The target is a DUF3572 domain-containing protein, possibly just one domain of it: MPFSADRAEVLGLKALTWLAGNEELLPIFLGSSGASLSDLRDRVNDPEFLGAVLDFLLMDDSWVMAFCDHEGVPYPSLVEARATLPGGEQVHWT

The starting binder is a nanobody (VHH) of 114 residues: QVQLVESGGGLVQAEGSLRLSCLVSGDYGIFYTLGWYRQAPGKQREFVARISSGGSTRYADSVRGRFTISKDNSKKTLYLQMGSLQPEDTAVYYCRLLADEVYWGQGTQVTVSS

The two are predicted to dock like this:
């Protein structure tokens, strides 16, 4: 079932909020993404940035589970939301 | 609870101007996007403009250069300044907040006569 664009962006915003409150993961996300903390309030206007937030969580199953458990959403929700946001339908292989 | 109330719609002649307001009440956190959408009779709702919590803006191509989105954080109010209005801008305009949920206002009618 396709995830709506609005719901995907909401999940991205929730993920960013959760990351911003996570003392261990926030610095890792900022370092890997090149974002500064002050940029985050503006970057939410860019669905590609929200996709990058979800990509970060999707790097580790335990991070996905921690976030989804916090929000009360099914674990597949992150993958579905990522696929809906810009750049999500691309397939990478190496 | 978050609520959005639009105002400022009305009848205006072509090439005229109109300012829409949207009062946003409730607690919606520090990461959000506010925006304007519109729906003409018989058409799907379409994006007009949006502004991030930090103030960055985006516009639909059809309104770029004619419409300006802004917000006043102290008044919790979103604005849409519409200039050079054309009959095809006739629609119900909806305020939207994207935060922990998707919130919509009830809409305000804008009618542009020739």
């Amino acid at each position: 079932m396709p995830f709506s664009a609005d719901r995907a962006e909401v999940l991205g915003l929730k993920a960013l909020t959760w990351l911003a409150g996570n003392e261990e993961l926030l610095p890792i996300f900022l370092g890997s993404s090149g974002a500064s903390l002050s940029d985050l309030r503006d970057r939410v206007n860019d669905p590609e940035f929200l996709g990058a937030v979800l990509d970060f969580l999707l790097m580790d199953d335990s991070w996905v589970m921690a976030f989804c458990d916090h929000e009360g959403v099914p674990y597949p929700s992150l993958v579905e939301a990522r696929a809906t946001l810009p750049g999500g339908e691309q397939v990478h292989w190496t | 609870q978050v609520q959005l109330v639009e105002s400022g719609g009305g009848l205006v002649q072509a090439e005229g101007s109109l300012r829409l307001s949207c009062l946003v009440s409730g607690d919606y956190g520090i990461f959000y996007t506010l925006g304007w959408y519109r729906q003409a009779p018989g058409k799907q709702r379409e994006f007009v403009a949006r502004i991030s919590s930090g103030g960055s803006t985006r516009y639909a191509d059809s309104v770029r250069g004619r419409f300006t989105i802004s917000k006043d954080n102290s008044k919790k109010t979103l604005y849409l300044q519409m200039g050079s209005l054309q009959p095809e801008d006739t629609a119900v305009y909806y305020c939207r907040l994207l935060a922990d949920e998707v919130y919509w206002g009830q809409g305000t009618q804008v009618t542009v006569s020739s």

The site on the target includes helical residues from Asp6 to Ala20, along with Leu40, Arg41, Asp42 and Pro47, also in helices, and the loop residues Val44, Asn45 and Asp46. Numbering is sequential along each chain, with no antibody scheme applied.

Structures and outcomes alike come from computer prediction, not from experiment. Each mutant makes a substitution in the binder and is compared with the parent, the best design so far.

## Ile30Tyr

Problem: Ile30, in CDR1, only grazes target Arg41. What does Ile30Tyr do?

Solution: The modelled interaction gets stronger, and this mutant becomes the parent. Tyr30 packs against Arg41 and hydrogen-bonds to it through its own backbone. An aromatic ring probably offers the long arginine side chain a better surface to lie on. Elsewhere, binder Arg96 gains a salt bridge with target Glu9.

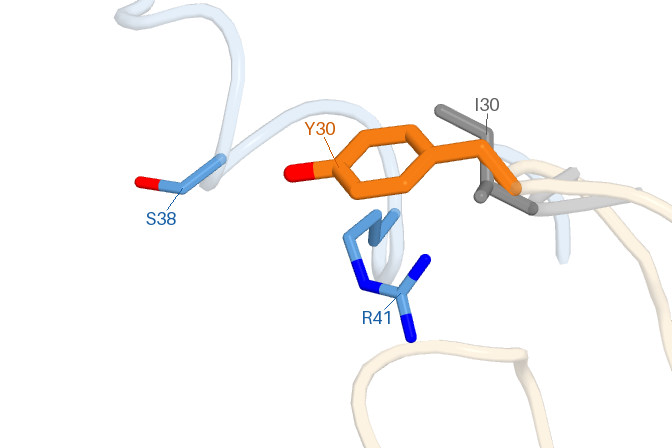
Ile30Tyr beside target Ser38 and Arg41, with the old side chain in gray, the new one in orange and target residues in blue. Dashes in these pictures mark polar contacts in a single prediction; some don't hold up in repeat predictions, and the text doesn't count them.

## Arg58Tyr

Problem: Arg58, in CDR2, rests on target Asn45 and hydrogen-bonds to its backbone. How does Arg58Tyr fare?

Solution: The calculation favors it, so the parent now carries both Tyr30 and Tyr58. The hydrogen bond goes, but the ring lies across target Asn45 and Asp46, and binder Thr33 settles against Asn45 too. Broad packing seems to suit this loop better than a flexible charged side chain.

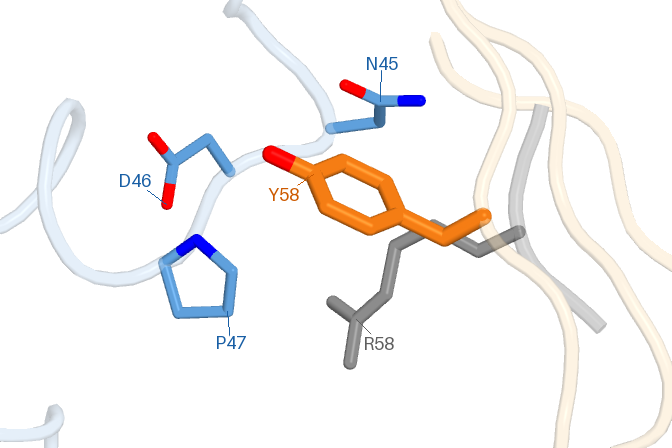
Arg58Tyr with target Asn45, Asp46 and Pro47.

## Gly54Glu

Problem: Gly54, in CDR2, makes a backbone-to-backbone hydrogen bond with target Arg41. What happens with Gly54Glu?

Solution: The modelled interaction gets much weaker. Yet Glu54 keeps that bond, packs on target Arg41 and Asp42, and forms a salt bridge with Arg41. The contacts do not explain the loss; perhaps this turn needs the small size or backbone freedom of glycine.

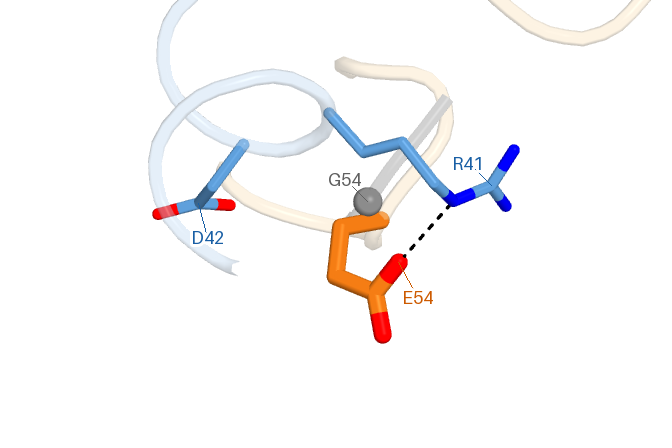
Gly54Glu with target Arg41 and Asp42.

## Leu98Phe

Problem: Leu98, in CDR3, sits against target Glu9, Val10 and Leu13. What follows from Leu98Phe?

Solution: It is strongly disfavored by the calculation. No reliable binding arrangement emerges, so we cannot read new contacts. A rigid ring may not fit where leucine meets the helix.

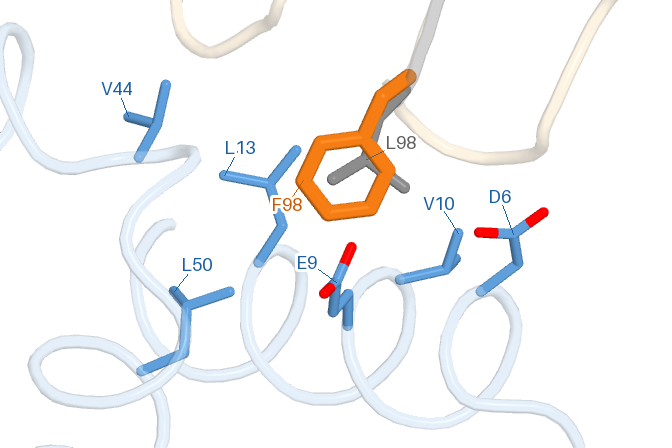
Leu98Phe with target Asp6, Glu9, Val10, Leu13, Val44 and Leu50.

## Phe31Trp

Problem: Phe31, in CDR1, nestles among target Thr17, Ala20, Leu40 and Arg41. How does Phe31Trp compare?

Solution: The result is a far weaker modelled interaction. Trp31 keeps those neighbors and also reaches target Leu13, Leu16 and Val44. Touching more is not necessarily fitting better, and the larger ring may crowd this mostly nonpolar pocket.

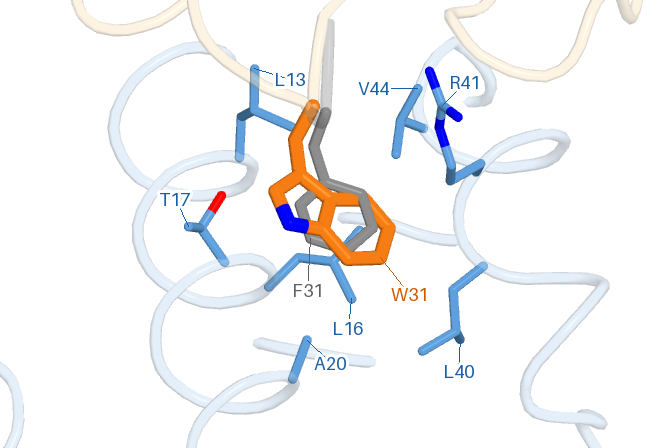
Phe31Trp among target Leu13, Leu16, Thr17, Ala20, Leu40, Arg41 and Val44.

## Val102Ile

Problem: Val102, in CDR3, leans on target Asp6. What is the effect of Val102Ile?

Solution: The calculation sees little difference, and the parent stays. Ile102 retains the Asp6 contact and extends to target Val10. Apparently there is room for the extra carbon but little reward for it.

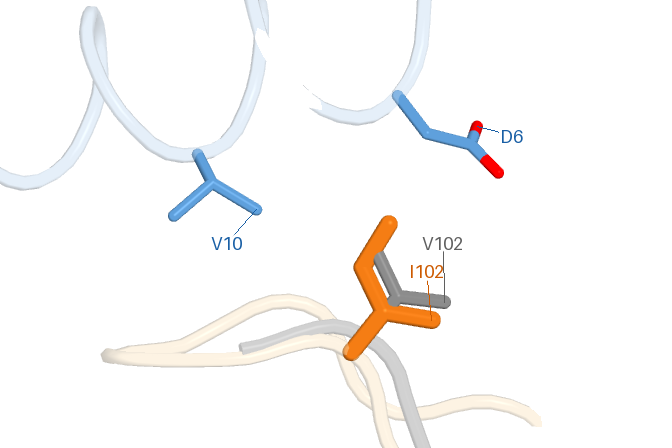
Val102Ile with target Asp6 and Val10.

## Glu101Arg

Problem: Glu101, in CDR3, just brushes target Val10. What does reversing its charge with Glu101Arg do?

Solution: The modelled interaction is essentially unchanged. Arg101 is equally marginal to the interface, so neither charge seems to find a partner on the target.

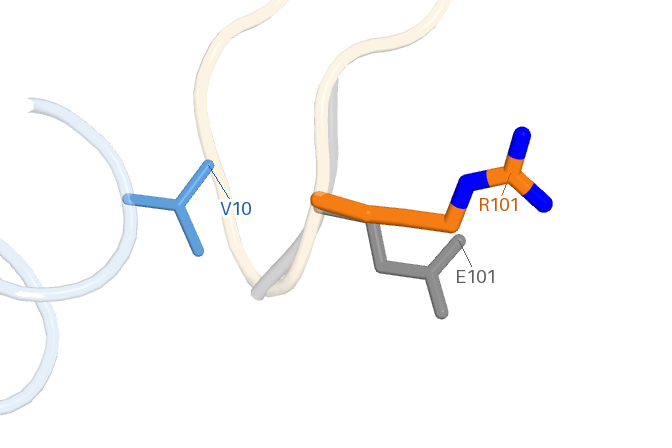
Glu101Arg near target Val10.

## Glu101Met

Problem: The same Glu101 lies at the fringe of target Val10. What about a nonpolar side chain, Glu101Met?

Solution: It is neither favored nor disfavored. Met101 also makes only glancing contact with Val10, probably burying too little surface to matter.

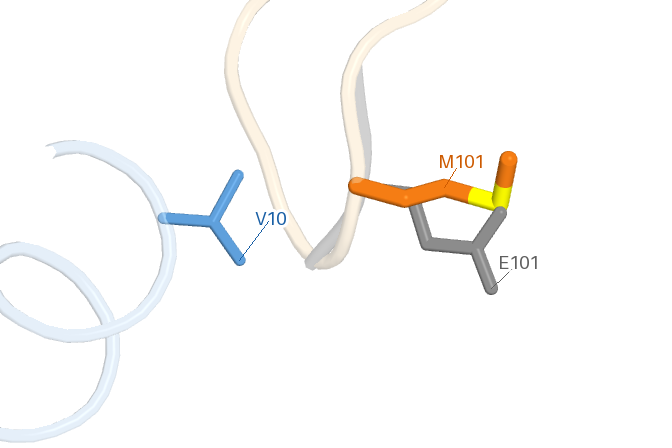
Glu101Met near target Val10.

## Phe31Asn

Problem: We return to Phe31, packed against target Thr17, Ala20, Leu40 and Arg41. How does the smaller, polar side chain of Phe31Asn fare?

Solution: The calculation disfavors it heavily. Asn31 hydrogen-bonds to Thr17 and touches target Leu13 and Val44, but gives up the original packing. A polar bond is probably poor compensation for a buried ring. Together with the tryptophan result, this suggests that both size and nonpolar character matter.

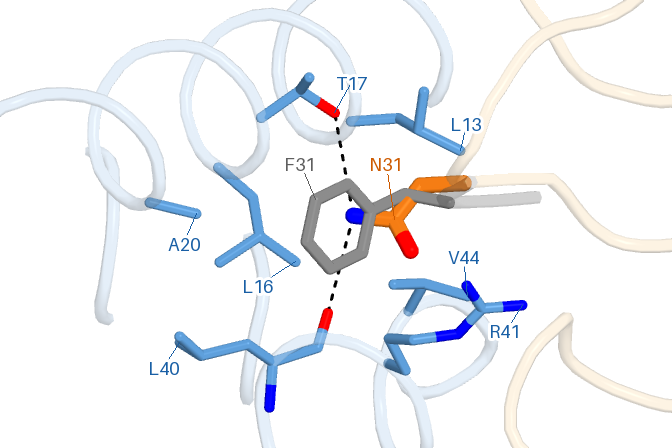
Phe31Asn among target Leu13, Leu16, Thr17, Ala20, Leu40, Arg41 and Val44.

## Gly54Ser

Problem: Gly54 bonds to target Arg41, backbone to backbone. What does the small side chain of Gly54Ser do?

Solution: The modelled interaction weakens sharply. Ser54 packs on and hydrogen-bonds to target Arg41 and Asp42, but binder Ser53 loses its bond to the Arg41 backbone and Tyr58 comes off target Asn45. Since serine and glutamate both cost so much, the turn may tolerate no side chain here.

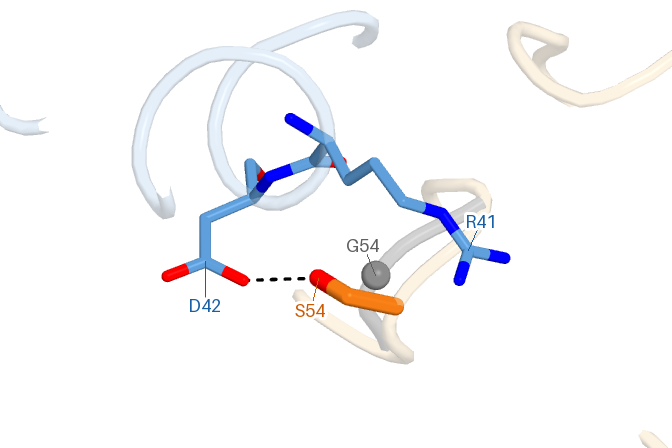
Gly54Ser with target Arg41 and Asp42.

## Asp100Ser

Problem: Asp100, in CDR3, lightly touches target Val10 and Lys14. What comes of Asp100Ser?

Solution: The prediction hardly moves. Ser100 skims the same residues, suggesting that the negative charge contributes little despite the nearby lysine.

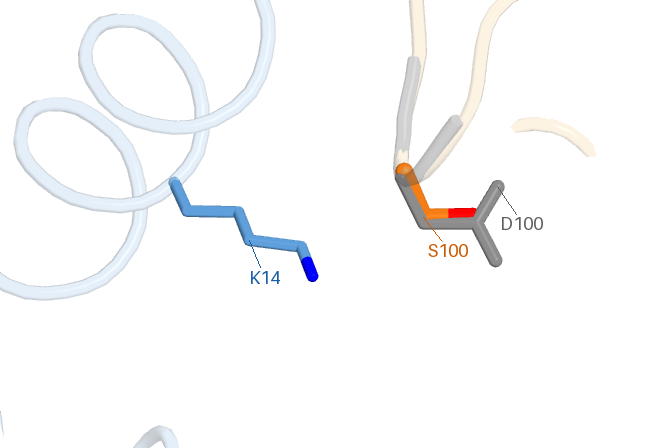
Asp100Ser near target Lys14.

## Ile51Tyr

Problem: Ile51, in CDR2, has only slight contact with target Asn45. How does Ile51Tyr compare with the parent?

Solution: It is disfavored by the calculation. Tyr51 engages Asn45 no more than isoleucine does, so direct contacts offer no explanation. This position usually faces a nanobody's core, where a bulky ring could disturb the support for CDR2.

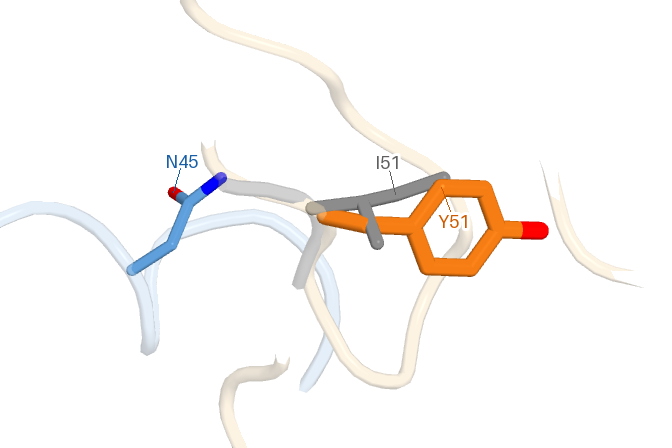
Ile51Tyr near target Asn45.

## Val102Ala

Problem: Val102 packs against target Asp6. What happens when Val102Ala shortens it?

Solution: The modelled interaction gets weaker. Ala102 scarcely reaches target Asp6 or Val10. With isoleucine matching valine, the position seems to need enough bulk to meet the helix, while a little more adds nothing.

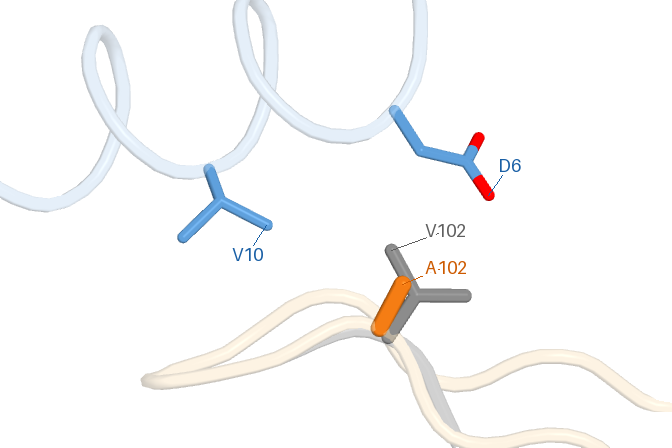
Val102Ala with target Asp6 and Val10.

## Phe31Asp

Problem: Phe31 occupies the pocket lined by target Thr17, Ala20, Leu40 and Arg41. What does a negative charge, Phe31Asp, do there?

Solution: This mutant is strongly disfavored, and the prediction finds no dependable placement for the binder. Even with Arg41 nearby, burying a carboxylate among nonpolar groups is likely costly. Like asparagine, aspartate is also too small to replace the ring.

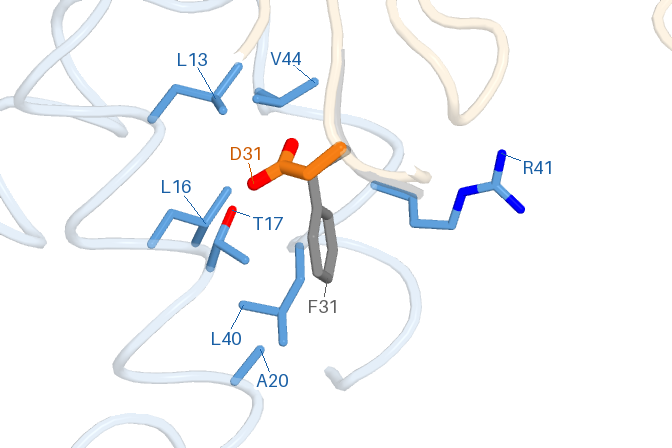
Phe31Asp, laid onto the parent's pose, among target Leu13, Leu16, Thr17, Ala20, Leu40, Arg41 and Val44.

## Ser53Gln

Problem: Ser53, in CDR2, hydrogen-bonds to target Arg41 through its own backbone and also bonds to the backbone of Arg41. What is the effect of Ser53Gln?

Solution: A much weaker modelled interaction results. Gln53 merely packs on Arg41, and binder Tyr30 loses its hydrogen bond to that residue as well. Glutamine is probably too long to reproduce the close geometry of serine.

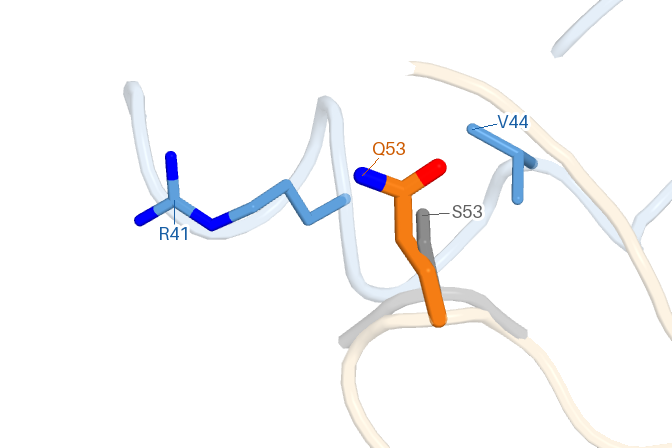
Ser53Gln with target Arg41 and Val44.

## Ser56Arg

Problem: Ser56, in CDR2, hydrogen-bonds to the backbone of target Asp42 and uses its own backbone to bond with target Asn45. How does Ser56Arg fare?

Solution: The calculation rates it about level with the parent. Arg56 keeps the Asn45 bond and trades the Asp42 bond for packing, while coming near the like charge of target Arg43. Gains and losses may cancel.

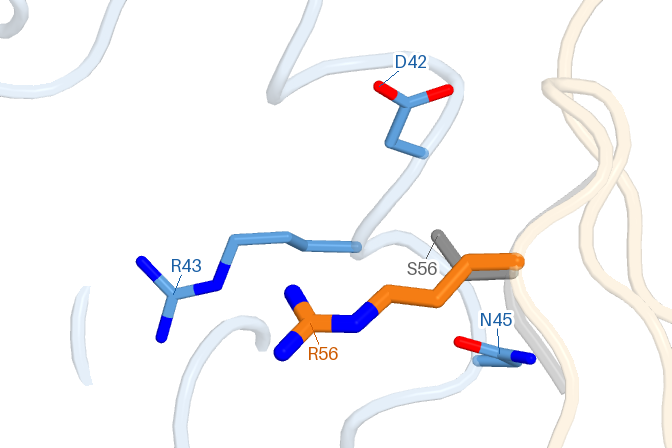
Ser56Arg with target Asp42, Arg43 and Asn45.

## Glu101Asn

Problem: Glu101 makes only passing contact with target Val10. What about a neutral polar side chain, Glu101Asn?

Solution: Again the modelled interaction holds steady. Asn101 stays at the edge of Val10. Positive, nonpolar and polar replacements all behave alike, so this side chain probably lies outside the working interface.

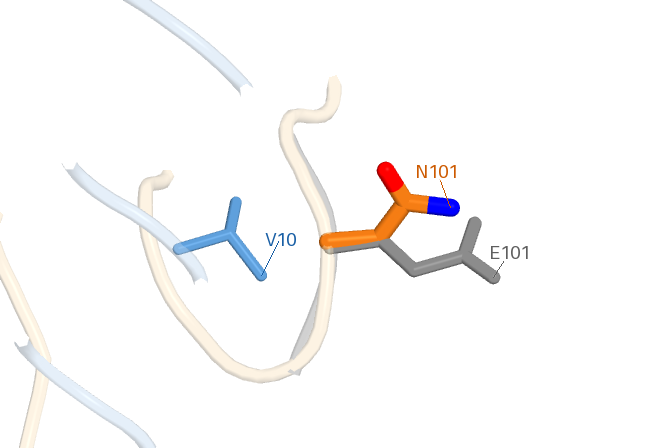
Glu101Asn near target Val10.

## Tyr32Ile

Problem: Tyr32, in CDR1, only skims target Leu13 and Val44. What does Tyr32Ile do?

Solution: The calculation disfavors it by a wide margin and yields no trustworthy pose. The light contacts of tyrosine do not account for this. Its ring may brace CDR1 and so position the neighboring Phe31.

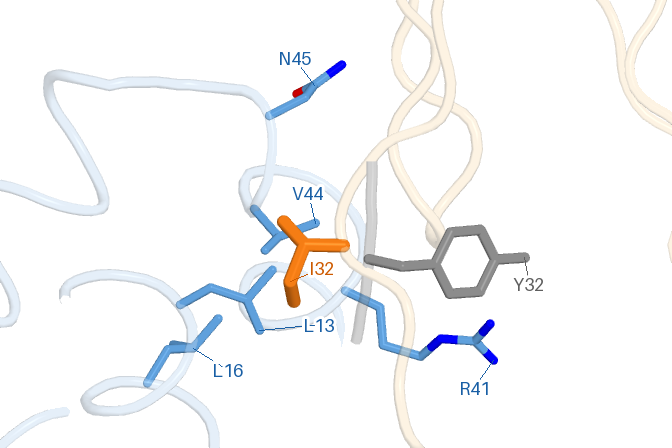
Tyr32Ile, laid onto the parent's pose, with target Leu13, Leu16, Arg41, Val44 and Asn45.

## Thr33Ile

Problem: Thr33, in CDR1, rests against target Asn45. What follows from Thr33Ile?

Solution: The modelled interaction stays about the same. Ile33 packs on target Val44 instead, and binder Arg50 takes over the salt bridge to target Glu9 from Arg96. The contacts appear to rearrange with no net gain.

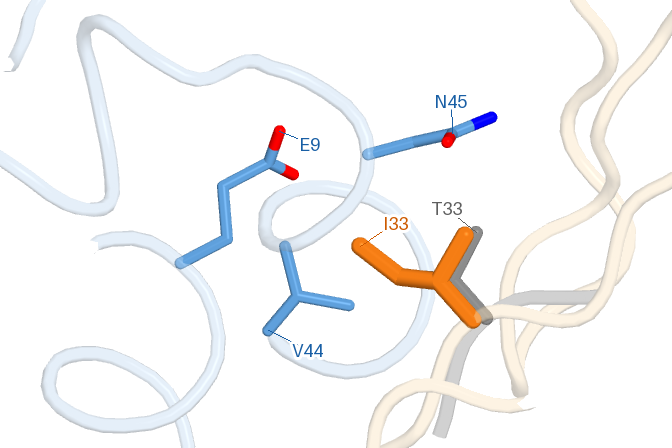
Thr33Ile with target Glu9, Val44 and Asn45.

## What this target wants

The best design carries Ile30Tyr + Arg58Tyr. It is favored over the starting binder, and its interface is predicted with confidence.

Its sequence is: QVQLVESGGGLVQAEGSLRLSCLVSGDYGYFYTLGWYRQAPGKQREFVARISSGGSTYYADSVRGRFTISKDNSKKTLYLQMGSLQPEDTAVYYCRLLADEVYWGQGTQVTVSS

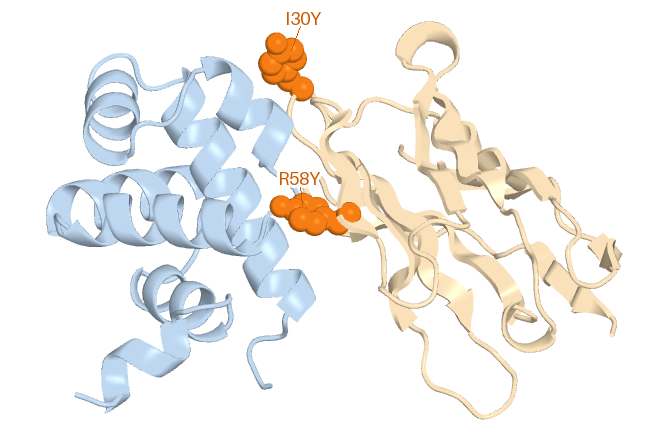
The final complex, with the target in pale blue, the binder in pale orange and the side chains that differ from the start as orange spheres.

The predictions favor tyrosine at binder positions 30 and 58, lying against target Arg41 and the Asn45–Asp46 loop respectively. Between them in the sequence, position 31 wants phenylalanine for the pocket formed by target Thr17, Ala20, Leu40 and Arg41. Larger, polar and charged replacements there are all strongly disfavored.

In CDR2, the predictions favor a compact turn, with Ser53 and Gly54 hydrogen-bonded to target Arg41. Binder Arg50, Ser52 and Ser56 extend this network to target Asp42 and Asn45. In CDR3, Leu98 and a valine or isoleucine at 102 supply aliphatic packing against the target's first helix, while Arg96 pairs with target Asp6 and Glu9. Binder positions 33, 56, 100 and 101 accept the substitutions tried without a predicted gain.

The calculations argue against adding bulk at binder positions 53, 54 and 98 or shrinking 102. They also favor keeping Tyr32 and Ile51, which may support the loops despite hardly touching the target. Extra contacts at the cost of fit are best avoided, since even a new salt bridge can accompany a much weaker modelled interaction.